Q: What is the target, and where is its site?

A: It is a DUF3783 domain-containing protein from Gemmiger, possibly just one domain of it. The site spans helices, strands and loops, mixing hydrophobic and charged side chains.

Q: Here is the target: MKAHIHQDPRALLLWGIFPETPGCDELLRRAAAFRLNPRFVGAADFDTTIGDLCAGKASVPVQNLPDPLPLADTRAMIVGGLRYDNGDLNAWLDAVKKTGLTFPVRAAVTPTSAAWTLGHLLEELSAEHAALGSSQAEQAQ

And the starting minibinder, 65 residues long: MEEIIKYIIFSLISYYLRRKFGMTVYLSKNGFLYFRNDDDPDDYFYVPAPLEDLYEILKQLLERQ

How does it sit on the target?

A: The model cannot place it reliably. All structures and outcomes here are computed, not measured, and real binding may differ. Each design is made from, and compared with, the best so far, called the template.

Q: What about changing the binder's phenylalanine 45 to tyrosine, in strand 3, and proline 50 to leucine, in a loop?

A: Computed binding stays about level. An added hydroxyl and a more flexible loop leave the placement uncertain, and the template stands.

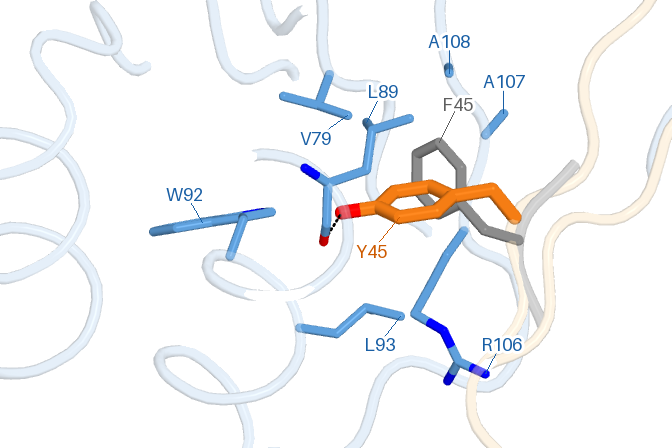
Phenylalanine 45 to tyrosine near target Leu89, Leu93 and Arg106, with the old side chain gray, the new one orange and target residues blue. These views use one predicted model apiece and draw its polar contacts as dashes; only those that persist from model to model count as bonds in the text.

Q: And asparagine 37 to methionine, in strand 2, with tyrosine 44 to arginine, in strand 3?

A: The design is about as likely to bind, by the model. Trading an amide for a hydrophobic chain and a ring for a positive charge yields no dependable contacts. Neither is kept.

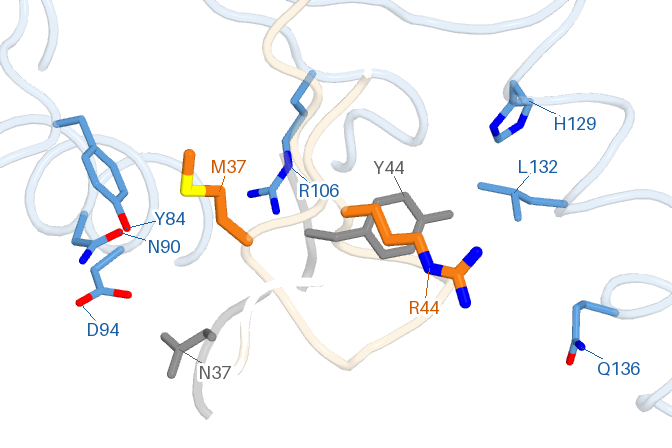
Asparagine 37 to methionine and tyrosine 44 to arginine, with target Tyr84, Asn90 and Arg106.

Q: Phenylalanine 21 to valine, in helix 1?

A: Predicted binding hardly moves. The side chain shrinks, but the binder still has no settled position, so the template stays.

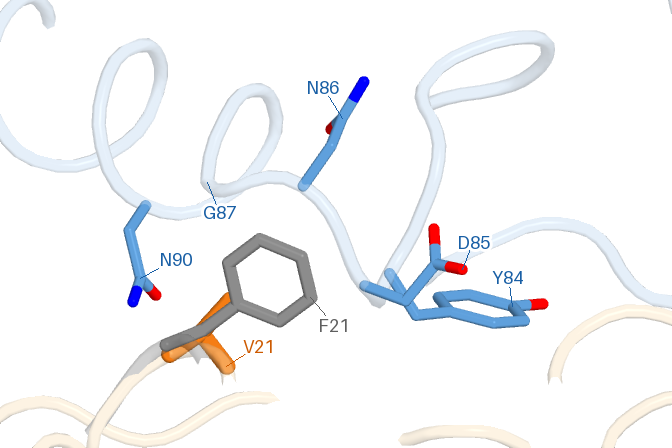
Phenylalanine 21 to valine, with target Asp85, Asn86 and Gly87.

Q: What of asparagine 30 to lysine, in a loop, plus leucine 61 to asparagine, in helix 2?

A: It is neither a better nor a poorer predicted binder. With a charge added and a hydrophobic group removed, the docking remains unresolved. Both are dropped.

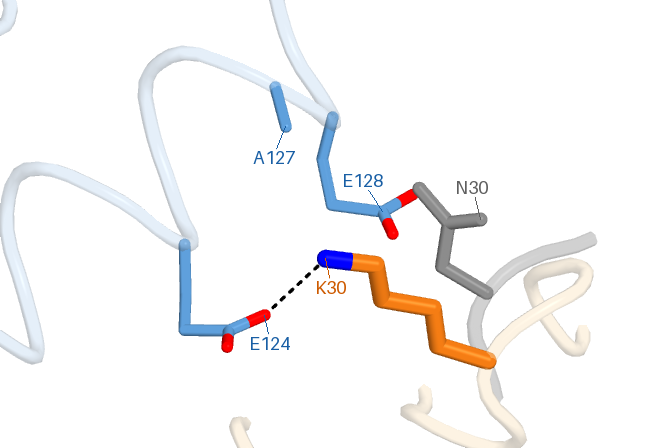
Asparagine 30 to lysine, with target Glu124, Ala127 and Glu128.

Q: Phenylalanine 21 to tryptophan, with aspartate 43 to arginine in strand 3?

A: Computed binding is much the same. A larger ring and a reversed charge produce no trustworthy interface, and the template is unchanged.

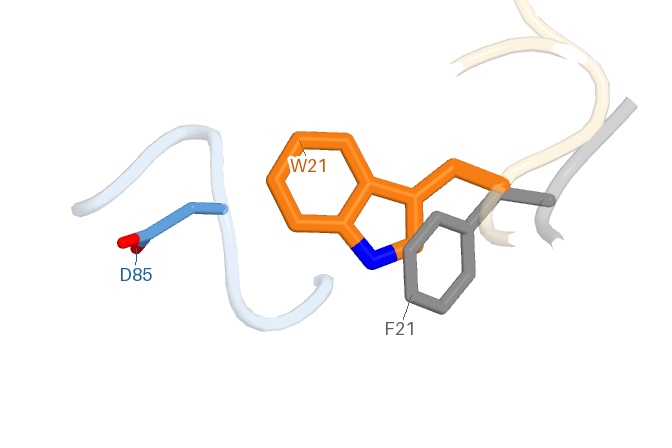
Phenylalanine 21 to tryptophan near target Asp85, with the old binder laid onto the new pose.

Q: How about phenylalanine 45 to glutamine and, in a loop, alanine 49 to glycine?

A: This design is predicted to bind worse and is discarded. Losing a hydrophobic ring or loosening the loop could be responsible, but neither version is placed well enough for contacts to tell.

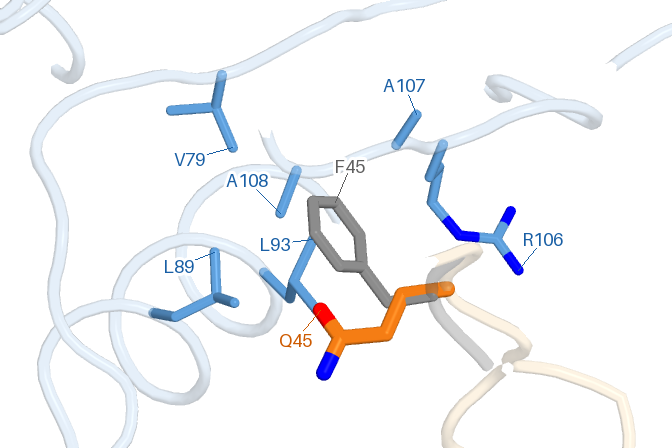
Phenylalanine 45 to glutamine, with target Leu89, Leu93 and Arg106.

Q: Suppose we combine phenylalanine 21 to alanine, phenylalanine 32 to arginine in strand 2, and aspartate 42 to leucine in a loop?

A: The model finds it about equally likely to bind. Two rings and a negative charge go, yet the position stays uncertain. None carries forward.

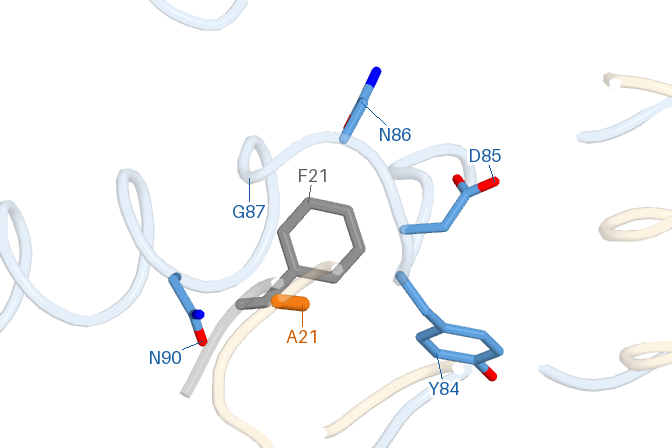
Phenylalanine 21 to alanine, with target Asp85, Asn86 and Gly87.

Q: And aspartate 42 to histidine, with aspartate 43 to tryptophan and tyrosine 46 to valine in strand 3?

A: Computed binding goes up, making this the template. The binder now has a defined position. Its Val46 forms a backbone-to-backbone hydrogen bond with target Arg106, and Trp43 also has a backbone hydrogen bond with that residue, while His42 has no consistent partner. Valine favors extended backbone, which may help the strands pair, but the three substitutions cannot be credited separately.

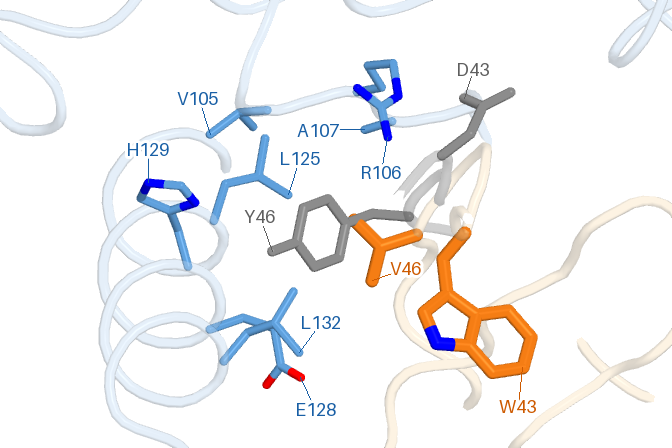
Tyrosine 46 to valine and aspartate 43 to tryptophan, with target Val105, Arg106 and Ala107.

Q: Aspartate 40 to glutamate, in a loop?

A: Predicted binding is essentially unchanged. Either acid forms a salt bridge with target Lys97, so charge seems to matter more than length. Binder Gln60 gains contact with target Asp85, but the template keeps Asp40.

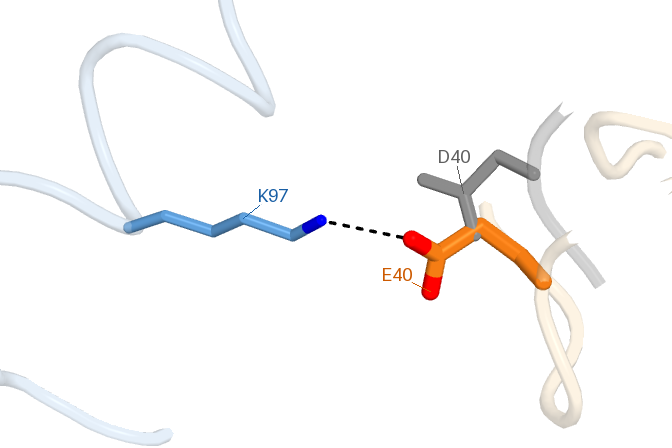
Aspartate 40 to glutamate, with target Lys97.

Q: What about phenylalanine 32 to leucine together with tyrosine 44 to tryptophan?

A: That makes a poorer predicted binder. In the template, Phe32 lies against target Glu124 and Glu128, while Tyr44 touches target Leu93 and has a backbone hydrogen bond with Arg106. The variant can no longer be placed with confidence. Leucine may cover too little surface, or tryptophan may crowd the strand; both are dropped.

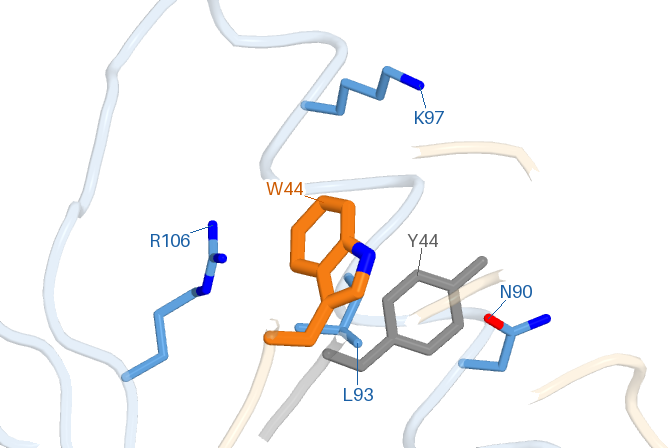
Tyrosine 44 to tryptophan, with target Leu93, Lys97 and Arg106.

Q: Leucine 61 to isoleucine?

A: Computed binding holds roughly steady. Leu61 rests against target Asp85, whereas isoleucine only grazes it, suggesting that this contact tolerates some loosening. Leu61 stays.

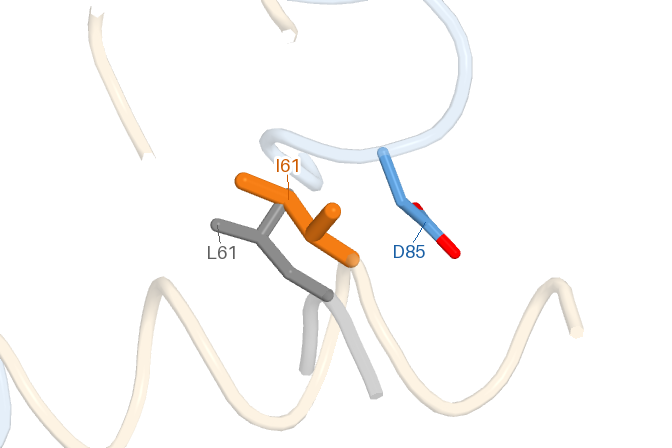
Leucine 61 to isoleucine, with target Asp85.

Q: Tryptophan 43 to leucine, along with phenylalanine 45 to isoleucine?

A: The design is more likely to bind, by the model, and becomes the template. Where Trp43 had a backbone hydrogen bond with target Arg106, Leu43 nestles against Leu93 and Lys97. Phe45 touched target Leu89 and Arg106; Ile45 meets Leu93, Arg106, Ala107 and Ala108. The smaller aliphatic pair probably fits better between the target's helix and strand.

Elsewhere, binder Tyr44 leaves Leu93, Met23 reaches Leu89, Gln60 reaches Tyr84, and Phe21 gains a backbone hydrogen bond with Asn90.

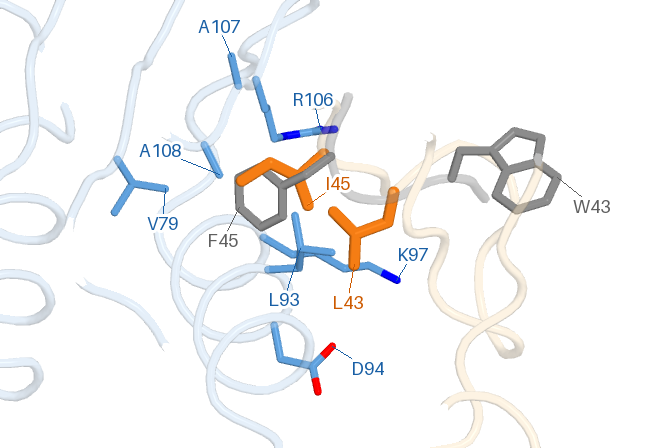
Tryptophan 43 to leucine and phenylalanine 45 to isoleucine, with target Leu93, Lys97 and Arg106 to Ala108.

Q: And isoleucine 4 to glutamate, in helix 1, with arginine 64 to serine, in helix 2?

A: It is predicted to bind better, so both are kept. Position 4 makes no lasting target contact either way. Arg64 made none either, but Ser64 sits against target Asp85. A short side chain may let the helix end approach closely, though Glu4 could contribute indirectly.

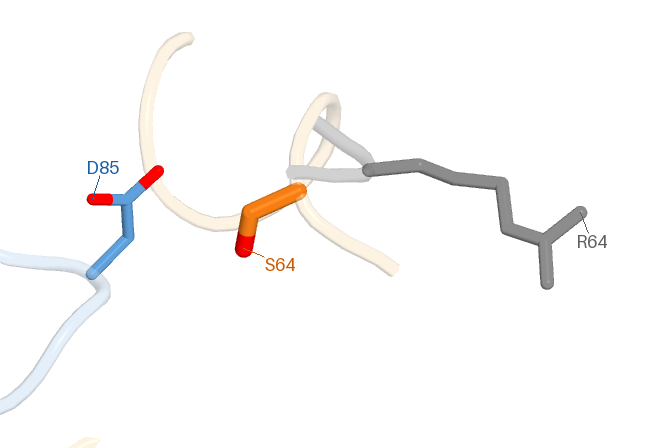
Arginine 64 to serine, with target Asp85.

Q: Phenylalanine 35 to lysine, in strand 2?

A: Computed binding goes down sharply. Phe35 lies against target Tyr84 and Leu89, and with lysine the model loses any reliable placement. A charge is probably costly against this hydrophobic patch. The template keeps Phe35.

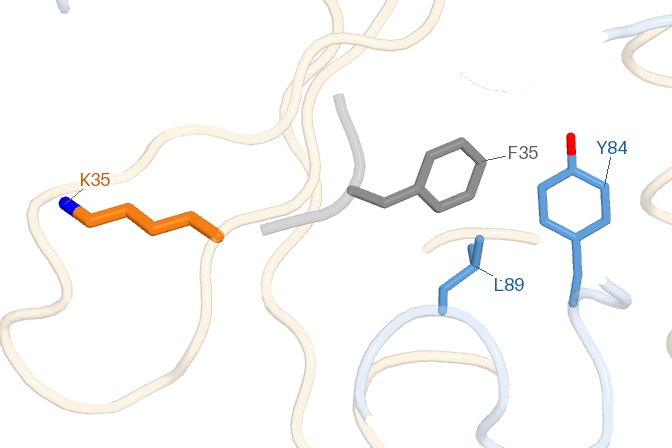
Phenylalanine 35 to lysine near target Tyr84 and Leu89, with the variant laid onto the earlier design's pose.

Q: What about phenylalanine 35 to leucine, lysine 20 to glutamine in helix 1, and histidine 42 to aspartate?

A: This is a better predicted binder and takes over as the template. Leu35 keeps target Tyr84 but gives up Leu89, and binder Asn37 gains contact with target Asn90. Position 20 has no regular partner before or after. Position 42, which by now has a backbone hydrogen bond with target Arg106, retains it. Position 35 appears to need hydrophobic character more than a ring, though the source of the gain is unclear.

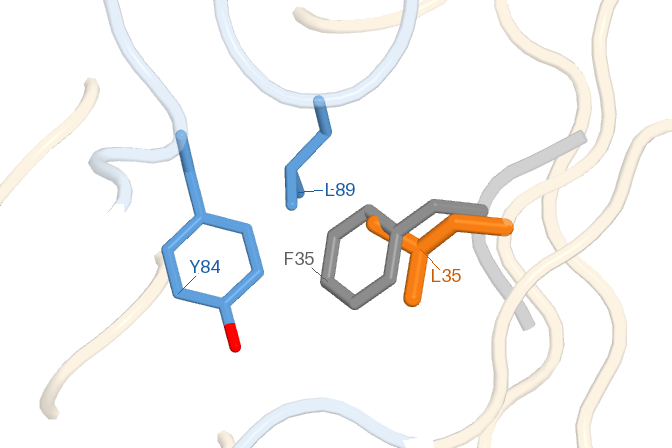
Phenylalanine 35 to leucine, with target Tyr84 and Leu89.

Q: Valine 47 to alanine, in strand 3?

A: The design is far less likely to bind, by the model, and is set aside. Val47 fits against target Ala108 and Thr110, which alanine scarcely reaches. Binder Tyr44 picks up target Leu132, but Gln60 loses its contacts with Tyr84 and Asp85, including a hydrogen bond. Valine's branches seem to brace more than their immediate surroundings.

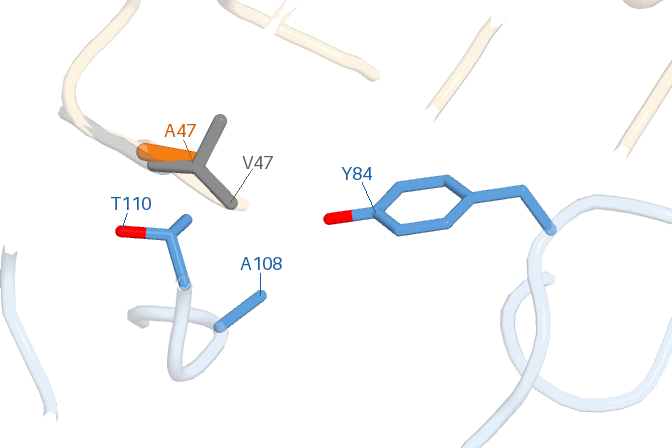
Valine 47 to alanine, with target Tyr84, Ala108 and Thr110.

Q: And phenylalanine 21 to valine on this template?

A: Computed binding goes up, and Val21 is kept. Like phenylalanine, it touches target Asp85, Asn86 and Gly87 and has a backbone hydrogen bond with Asn90. Binder Tyr44 gains packing against Arg106, while Leu61 loses Tyr84. These shifts do not clearly explain the gain. The same substitution made little difference in the starting design, so its value may depend on an established interface.

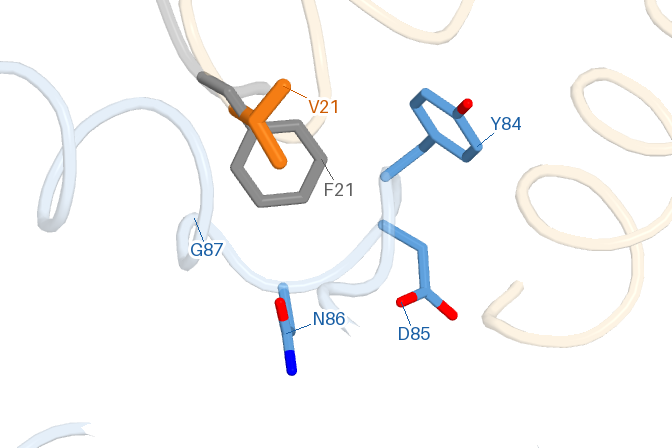
Phenylalanine 21 to valine, with target Tyr84, Asp85, Asn86 and Gly87.

Q: Which design is best overall?

A: That last one, which is predicted to bind far better than the start, with a confidently modelled interface: MEEEIKYIIFSLISYYLRRQVGMTVYLSKNGFLYLRNDDDPDLYIVVPAPLEDLYEILKQLLESQ

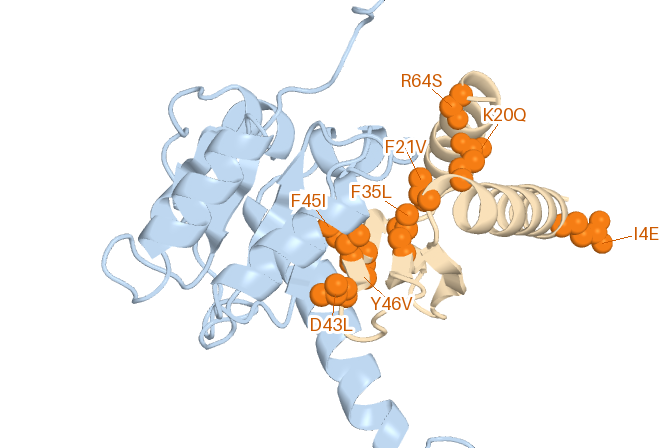
The final complex, with the target pale blue, the binder pale orange and side chains that differ from the start as orange spheres.

Q: So what does this target want from a binder?

A: The predictions favor a strand that pairs with the target's own, with binder Val46 hydrogen bonding to the backbone of Arg106 and Ala108. Around it they favor medium-sized aliphatic side chains: Leu43 and Ile45 against target Leu93, and Val47 against Ala108 and Thr110. Binder position 35 suits a hydrophobic residue facing Tyr84, and compact residues at 21 and 64 suit the Asp85 loop.

At the margins, an acid at binder position 40 pairs with Lys97, and Phe32 covers Glu124 to Glu128. Binder Ser28, Asn30 and Tyr34 hydrogen bond with Glu128, and Asp53 with Thr110 and Thr112, although no design isolates their contributions.

The predictions argue most strongly against lysine at 35 and alanine at 47, and also disfavor combining Leu32 with Trp44, or Gln45 with Gly49.